The target was a helix-turn-helix domain-containing protein with the sequence: MRDALERLHTQPEHPWTTETLAVATSVSRATLSRRFRSVLGQTPGAYVTQWRIDLASVRLRDTDEPVESISGAVGYGSPHAFSRAFGRVRGTTPDGRPPAPPAGRRSAPRPRWRR

The starting binder was a 119-residue nanobody (VHH) with the sequence: QVQLQESGGGLVQSGGSLRLSCAASRNDFSDYVMGWYRQAPGNQRELVASILNTGSAIYVDSVKGRFTISRDIAENTVYLQMNSLNPEDTAVYYCKGVDIDDDEGPDYWGKGTQVTVSS

Structure prediction before any mutation:
């Protein structure tokens, strides 16, 4: 358990899944999954995602780095995937806005033929 | 429906090299942990290497220094360069994709490609 957490915390950019982490720590997938559930109440993958987003949140707050750079540094090669995971973990977009825009300010765009 | 297709397997002499490819037929796998697995007769399928679309990779100890996993995001393809092959590398090699944020969701597997290393 401690070895798995150390790897996750120090190497968030690695391709961690339950299986790859189990291999790296020399335990079975079933054993690792059981330990994470019993001790942390979540799967290894869910923990990895939460840790990556927590690290990204700190960098977004404390630096002027572009979102794309921060997302890559924590293991997301796609801004779209990063924004989804961030919203799920934090409840906001990476720039701190609500996930849904306020209603009532926008007209729906009408279809336009050439004017 | 995403499907993975492996290619590049075959018969090679000990000490030889092969390059495996894994192409996705639809949908971008850029947000997936991609990996190569292998299964020898009578054994369970085992991890060989995994990679993110950032290029970050891990390897099992038995292939470190001999195998290199890579991916081409634009071509939606993952590669496994296998050098210094020995008969213990003989197996069916499978490509697998796992959602980076949900490794208990559905796995996507290819059909496999046979690699046979003669002594």
């Amino acid at each position: 358990m401690r070895d798995a957490l150390e790897r996750l915390h120090t190497q968030p950019e690695h391709p961690w899944t339950t299986e790859t982490l189990a291999v790296a720590t020399s335990v079975s997938r079933a054993t690792l999954s059981r330990r994470f559930r019993s001790v942390l109440g979540q799967t290894p993958g869910a923990y990895v995602t939460q840790w990556r987003i927590d690290l990204a949140s700190v960098r977004l707050r404390d630096t002027d780095e572009p979102v794309e750079s921060i997302s890559g540094a924590v293991g997301y090669g796609s801004p779209h995937a990063f924004s989804r995971a961030f919203g799920r973990v934090r409840g906001t977009t990476p720039d701190g806005r609500p996930p849904a825009p306020p209603a009532g300010r926008r007209s729906a765009p009408r279809p336009r033929w050439r004017r | 429906q995403v499907q993975l297709q492996e290619s590049g397997g075959g018969l090679v002499q000990s000490g030889g090299s092969l390059r495996l490819s894994c192409a996705a037929s639809r949908n971008d796998f850029s947000d997936y942990v991609m990996g190569w697995y292998r299964q020898a007769p009578g054994n369970q399928r085992e991890l060989v290497a995994s990679i993110l679309n950032t290029g970050s990779a891990i390897y099992v100890d038995s292939v470190k220094g001999r195998f290199t996993i890579s991916r081409d995001i634009a071509e939606n393809t993952v590669y496994l360069q296998m050098n210094s092959l020995n008969p213990e590398d003989t197996a069916v090699y499978y490509c697998k994709g796992v959602d980076i944020d949900d490794d208990e969701g559905p796995d996507y597997w290819g059909k496999g490609t046979q690699v046979t290393v003669s002594s």

The site ran from the target's Glu13–Thr17 loop and the helix following it, across Thr43–Thr49, to the Gly75–Ser78 loop and the nearby Arg84 and Arg88. All three of the nanobody's complementarity-determining regions (CDRs) met this surface, as did part of its framework. Nanobody residues are numbered sequentially, not by an antibody scheme. Every structure and binding outcome described here was computed rather than measured.

Judged against the starting design, D31T conferred greatly diminished predicted binding. In CDR1, Asp31 had formed a hydrogen bond to the target's Ser78, rested against Ala81 and made a salt bridge with Arg84. The variant could not be placed reliably on the target, possibly because neutral threonine cannot replace that charge pair.

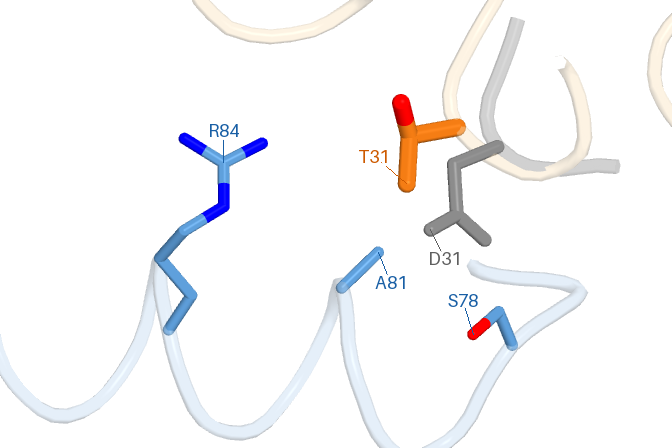
D31T is shown beside target Ser78, Ala81 and Arg84, with the old side chain in gray, the new one in orange and target residues in blue. Dashes in these pictures mark polar contacts in a single prediction; some don't hold up in repeat predictions, and the text doesn't count them.

When the binder was modified through S50T, its predicted affinity fell sharply. Ser50 of CDR2 had lain against target Pro15, and no dependable complex emerged with threonine. That single contact did not explain why an added methyl group cost so much.

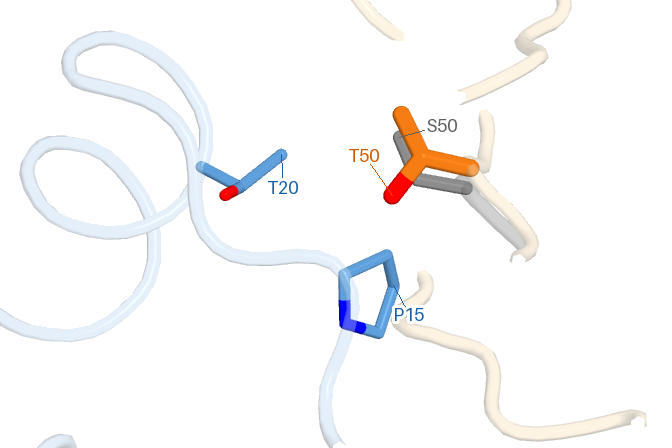
S50T is shown with target Pro15 and Thr20.

Relative to the starting design, D31N, A57Y and D101Q together seemed to strongly disfavor formation of the modelled complex. The binder lost the charges that had paired with target Arg84 and Arg88, while a bulky ring replaced an alanine that had grazed target Pro15. The binding mode became uncertain, and no single substitution could be blamed.

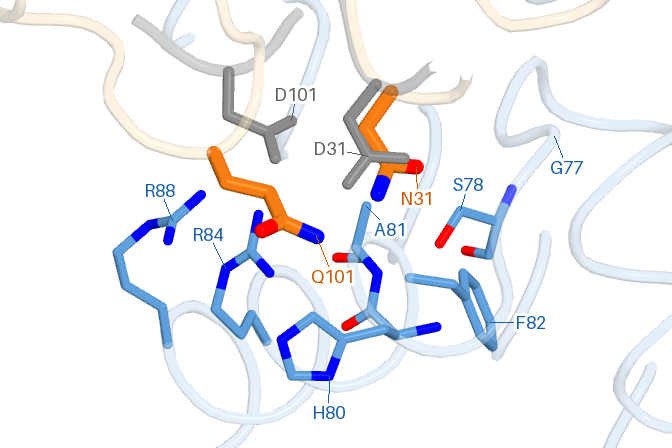
D101Q and D31N are superimposed on the earlier design's pose, near target Ser78, Ala81, Arg84 and Arg88.

Compared with the starting design, N53G conferred improved predicted binding. Asn53 of CDR2 had pressed against target Gly77 and hydrogen-bonded to its backbone, whereas glycine hardly reached it. Contacts alone did not explain the gain, although glycine's conformational freedom may have eased strain in the loop. This variant became the current lead.

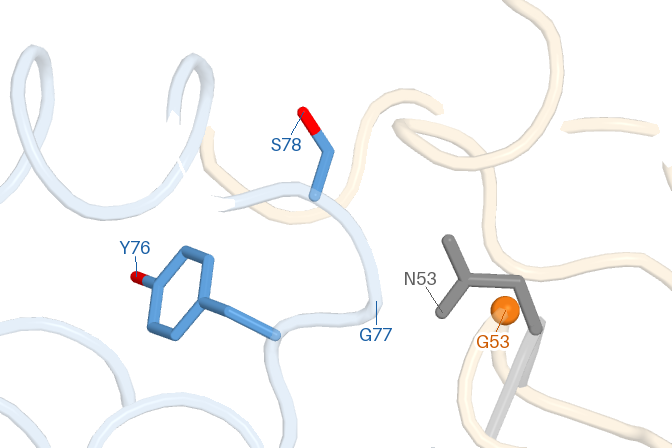
N53G is shown with target Tyr76, Gly77 and Ser78.

With G53T, S56V and A57K introduced into the current lead, predicted affinity fell steeply. Valine lacked the hydroxyl with which binder Ser56 had bonded to the backbone of target Glu13, and the other two substitutions added bulk to CDR2. No reliable arrangement of the complex was found, leaving their contributions unresolved.

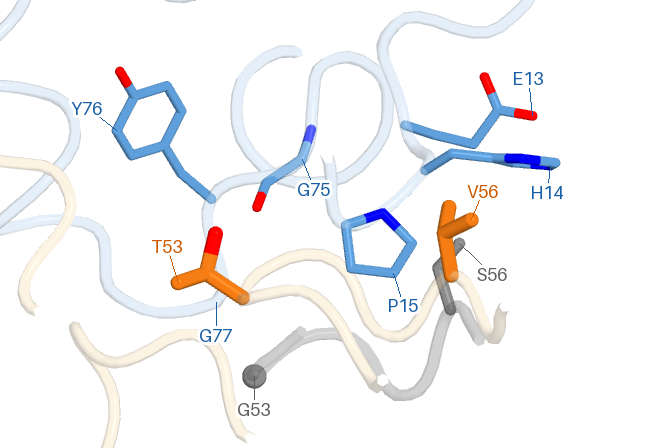
S56V and G53T are superimposed on the earlier design's pose, near target Glu13–Pro15 and Gly75–Gly77.

Relative to the current lead, I58F seemed to leave predicted complex formation unaffected. Ile58 of CDR2 had contacted target His14, Pro15 and Thr20; the larger ring gave up His14 but added Trp16, Val23 and Ala24. Losses elsewhere, including a salt bridge between binder Asp107 and target Arg29, may have offset this broader packing. The substitution was not retained.

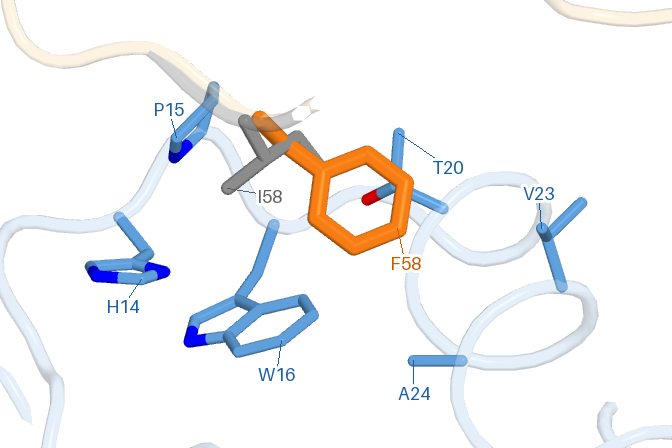
I58F is shown with target His14–Trp16, Thr20, Val23 and Ala24.

Judged against the current lead, D101Q conferred diminished predicted binding. Asp101 of CDR3 had hydrogen-bonded to target Thr49 and Tyr76 and paired with Arg88, whereas glutamine merely lay against target Ala85. The longer, neutral side chain apparently could not sustain that polar network.

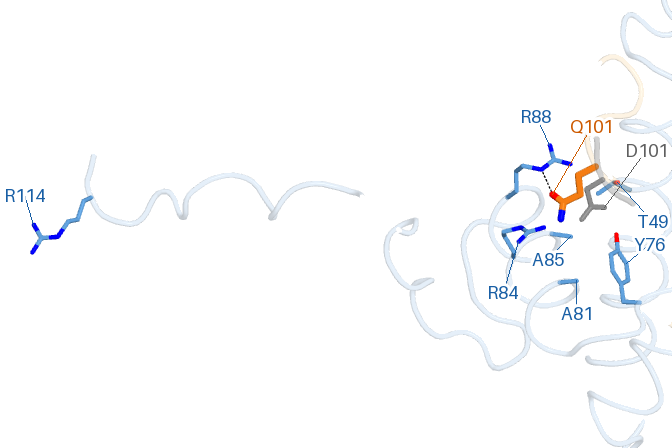
D101Q is shown with target Thr49, Tyr76, Ala85 and Arg88.

The binder was next modified through R26Y, I100H and D101L, and its predicted affinity fell. Its position 26 made no lasting contact in either form, and His100 stayed against target Tyr76 as isoleucine had. Binder Leu101 packed among target Thr49, Arg84, Ala85 and Arg88, bonding to the last through its backbone. Loss of the aspartate's polar network plausibly outweighed these and other new contacts, though it was not isolated here.

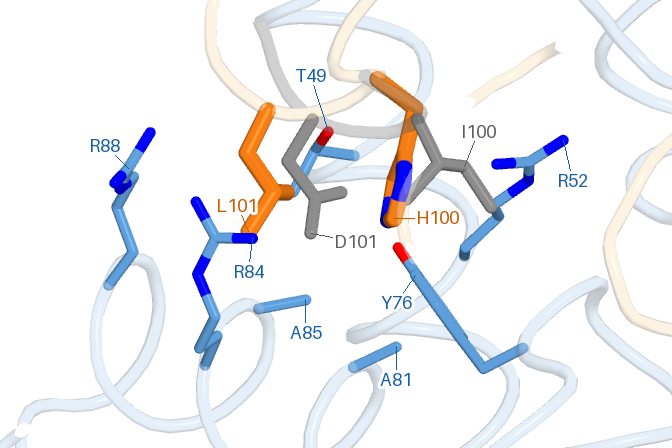
D101L and I100H are shown with target Thr49, Tyr76, Arg84, Ala85 and Arg88.

Relative to the current lead, G53R was predicted to strongly disfavor complex formation. Arginine bonded to the backbone of target Gly77 and reached Ser78, but the nanobody shifted. Its Asp31 lost the salt bridge to target Arg84, and its Thr54 left target Gly75 and Tyr76, suggesting that the long side chain was accommodated at its neighbours' expense.

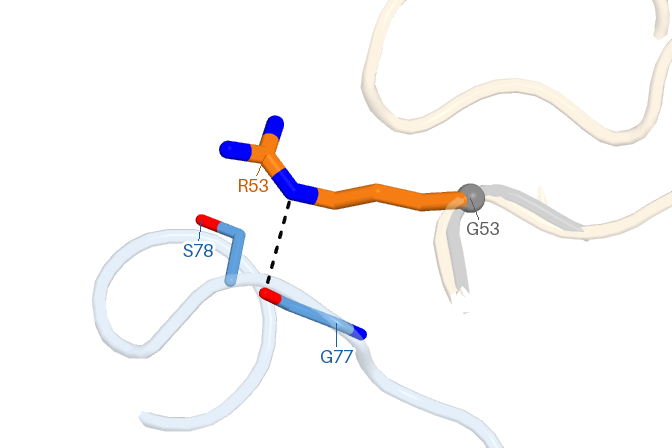
G53R is shown with target Gly77 and Ser78.

Set against the current lead, E104S conferred essentially no change in predicted binding. Glu104 of CDR3 had leaned on target Thr43; serine made no persistent contact, and binder Asp103 lost a backbone hydrogen bond to target Arg29. Both interactions appeared dispensable, and the lead was kept.

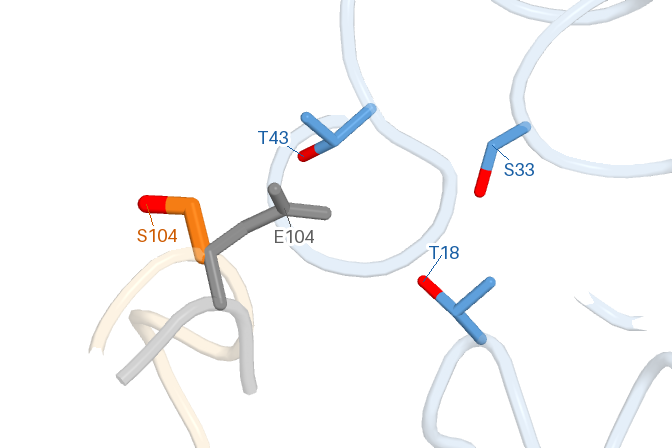
E104S is shown with target Thr18, Ser33 and Thr43.

When Y32T was introduced, predicted affinity fell. Neither residue at this CDR1 position engaged the target consistently, although binder Val98 lost contact with target Thr17. The tyrosine may have supported the binding loops indirectly.

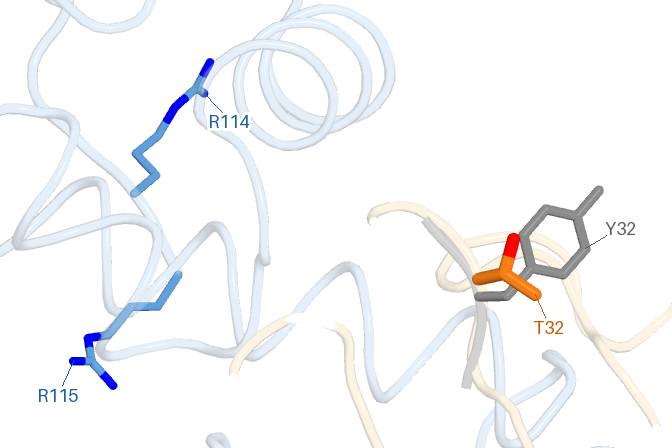
Y32T is shown with target Arg114 and Arg115.

Relative to the current lead, D31N, G53N and I58M seemed to disfavor formation of the modelled complex. Binder Asn31 lacked the salt bridge to target Arg84, Asn53 recovered its bond to target Gly77, and Met58 lay against target Pro15, Trp16 and Thr20. Reversing the earlier glycine substitution probably contributed, but the effects were confounded.

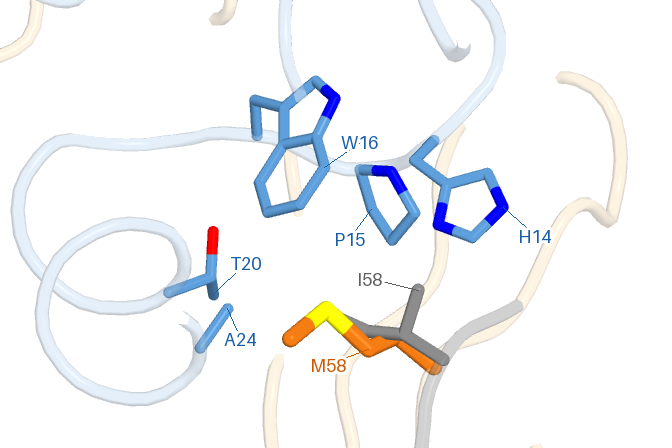
I58M is shown with target His14–Trp16, Thr20 and Ala24.

Judged against the current lead, D31N alone conferred diminished predicted binding. Asparagine touched target Ala81 but could not form the salt bridge with Arg84, and binder Thr54 lost contact with target Tyr76. Because asparagine closely matches aspartate in size, the result pointed to a role for the negative charge.

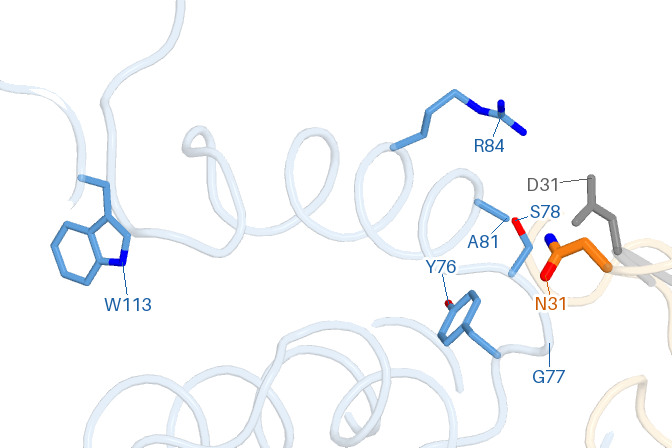
D31N is shown with target Tyr76, Ser78, Ala81 and Arg84.

Modified through Y32E, A57I and D102Y, the binder fell far in predicted affinity. The replaced residues had made little contact, with its Ala57 only brushing target Pro15 and its Asp102 target Arg114. The variant had no trustworthy placement, which those marginal contacts did not explain.

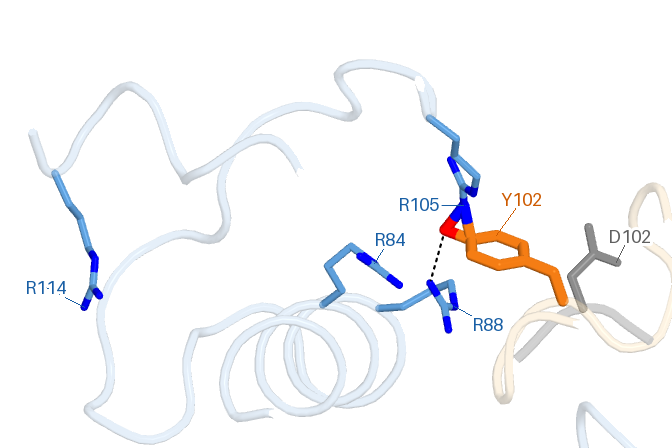
D102Y is shown with target Arg84, Arg88, Arg105 and Arg114.

Relative to the current lead, V33T, L52N and D103W were predicted to favor complex formation. In CDR1, Thr33 preserved valine's contacts with target Pro15 and Thr17. In CDR2, Asn52 kept target Pro15 but traded His14 and Gly75 for a hydrogen bond to the Glu13 backbone. In CDR3, Trp103 surrendered aspartate's hydrogen bonds to target Thr18 and spread across Trp16–Thr18, Pro44, Gly45 and Val48. An indole ring plausibly suited this largely nonpolar patch, but the gain belonged to the three substitutions jointly, and all were carried forward.

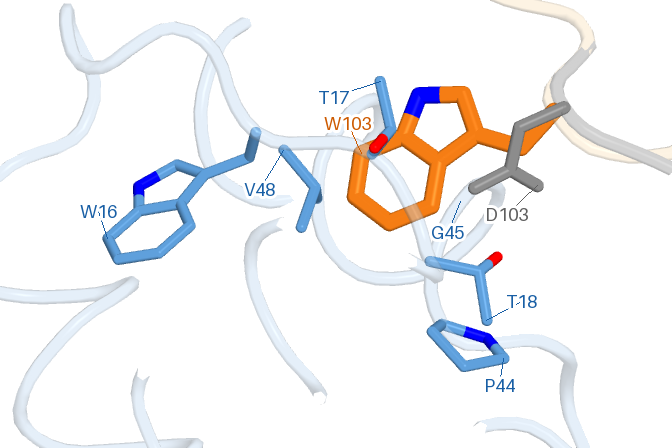
D103W is shown with target Trp16–Thr18, Pro44, Gly45 and Val48.

Against this new lead, T33A, G53N and W103D conferred much weaker predicted binding. Binder Ala33 scarcely reached target Pro15, while Asn53 and Asp103 regained their hydrogen bonds to target Gly77 and Thr18, respectively. The nanobody moved, separating its Ile100 from target Tyr76 and bonding CDR1 to the target's C-terminal tail. The added hydrogen bonds apparently did not compensate for the lost packing.

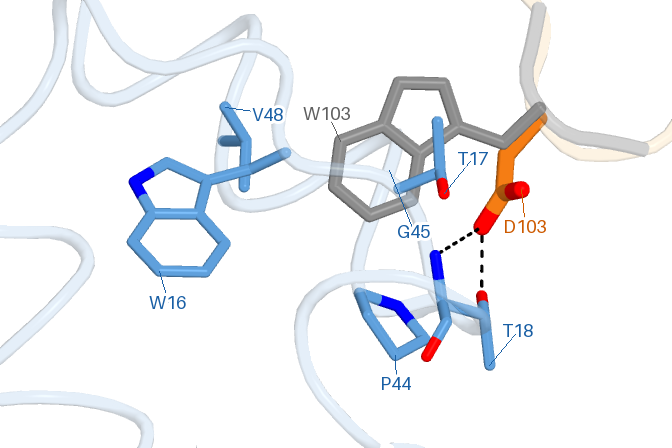
W103D is shown with target Trp16–Thr18, Pro44, Gly45 and Val48.

With I100V, predicted affinity fell below that of the current lead. Ile100 of CDR3 had rested on target Tyr76, which the shorter valine only skimmed. The neighbouring binder Asp101 gained a salt bridge to target Arg84 but lost its hydrogen bonds to Thr49 and Tyr76, suggesting that isoleucine also helped position the loop.

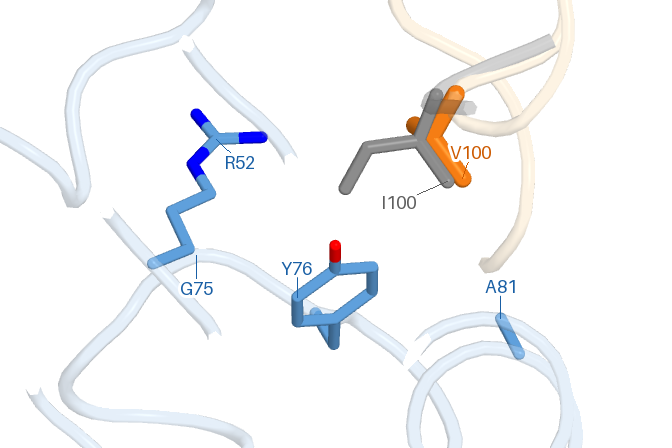
I100V is shown with target Arg52, Gly75, Tyr76 and Ala81.

Relative to the current lead, S50V, T54I and I58S seemed to favor formation of the modelled complex. Within CDR2, Val50 settled against target Pro15 and Thr20, which serine had only grazed in that lead. Binder Ile54 added target Glu13 and Tyr76 to threonine's contacts with Gly72 and Gly75, while binder Ser58 largely withdrew from the surface. Better nonpolar packing at the first two positions may have outweighed the loss at the third, though none was tested alone. All three were retained.

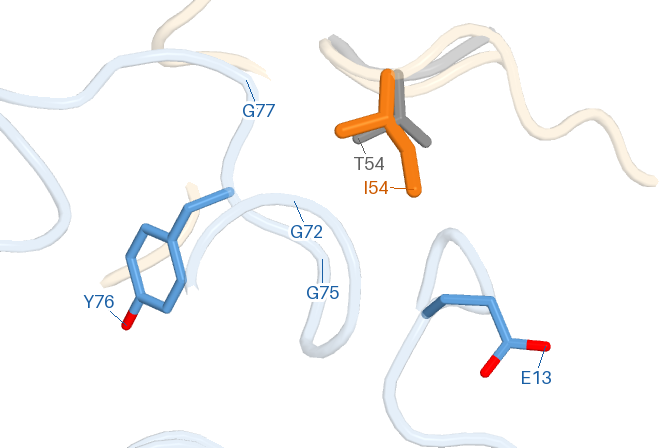
T54I is shown with target Glu13, Gly72 and Gly75–Gly77.

The best design overall thus carried V33T, S50V, L52N, N53G, T54I, I58S and D103W. It had a confidently modelled interface and was predicted to bind far better than the starting nanobody. Its sequence was: QVQLQESGGGLVQSGGSLRLSCAASRNDFSDYTMGWYRQAPGNQRELVAVINGIGSASYVDSVKGRFTISRDIAENTVYLQMNSLNPEDTAVYYCKGVDIDDWEGPDYWGKGTQVTVSS

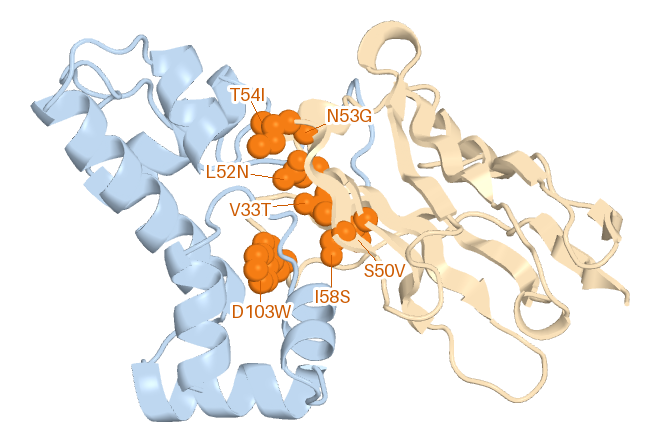
The whole final complex is shown with the target in pale blue, the binder in pale orange and side chains differing from the start as orange spheres.

Taken together, the predictions favored a CDR3 with isoleucine at position 100 against target Tyr76 and aspartate at 101 bonding to target Thr49 and Tyr76. Tryptophan at binder position 103, covering the patch around target Trp16, Pro44 and Val48, was favored in combination with Thr33 and Asn52 on the target's Glu13–Thr17 loop. In CDR1 they favored aspartate at 31, which faced target Arg84 in earlier leads and hydrogen-bonded to target Ser78 in the final model. In CDR2 they favored glycine at 53 and, as part of a joint change, nonpolar side chains at 50 and 54 against target Pro15 and the Gly75 loop. Binder positions 58 and 104 appeared more tolerant.

The predictions disfavored neutralizing the binder's Asp31 or Asp101, shortening its Ile100, replacing its Tyr32 with a smaller polar residue, or adding bulk at position 53. They also disfavored threonine at 50, although the similarly shaped valine was accepted in a different background, so size alone was an unlikely cause. Additional contacts offered no assurance of better predicted binding, particularly when they displaced existing ones.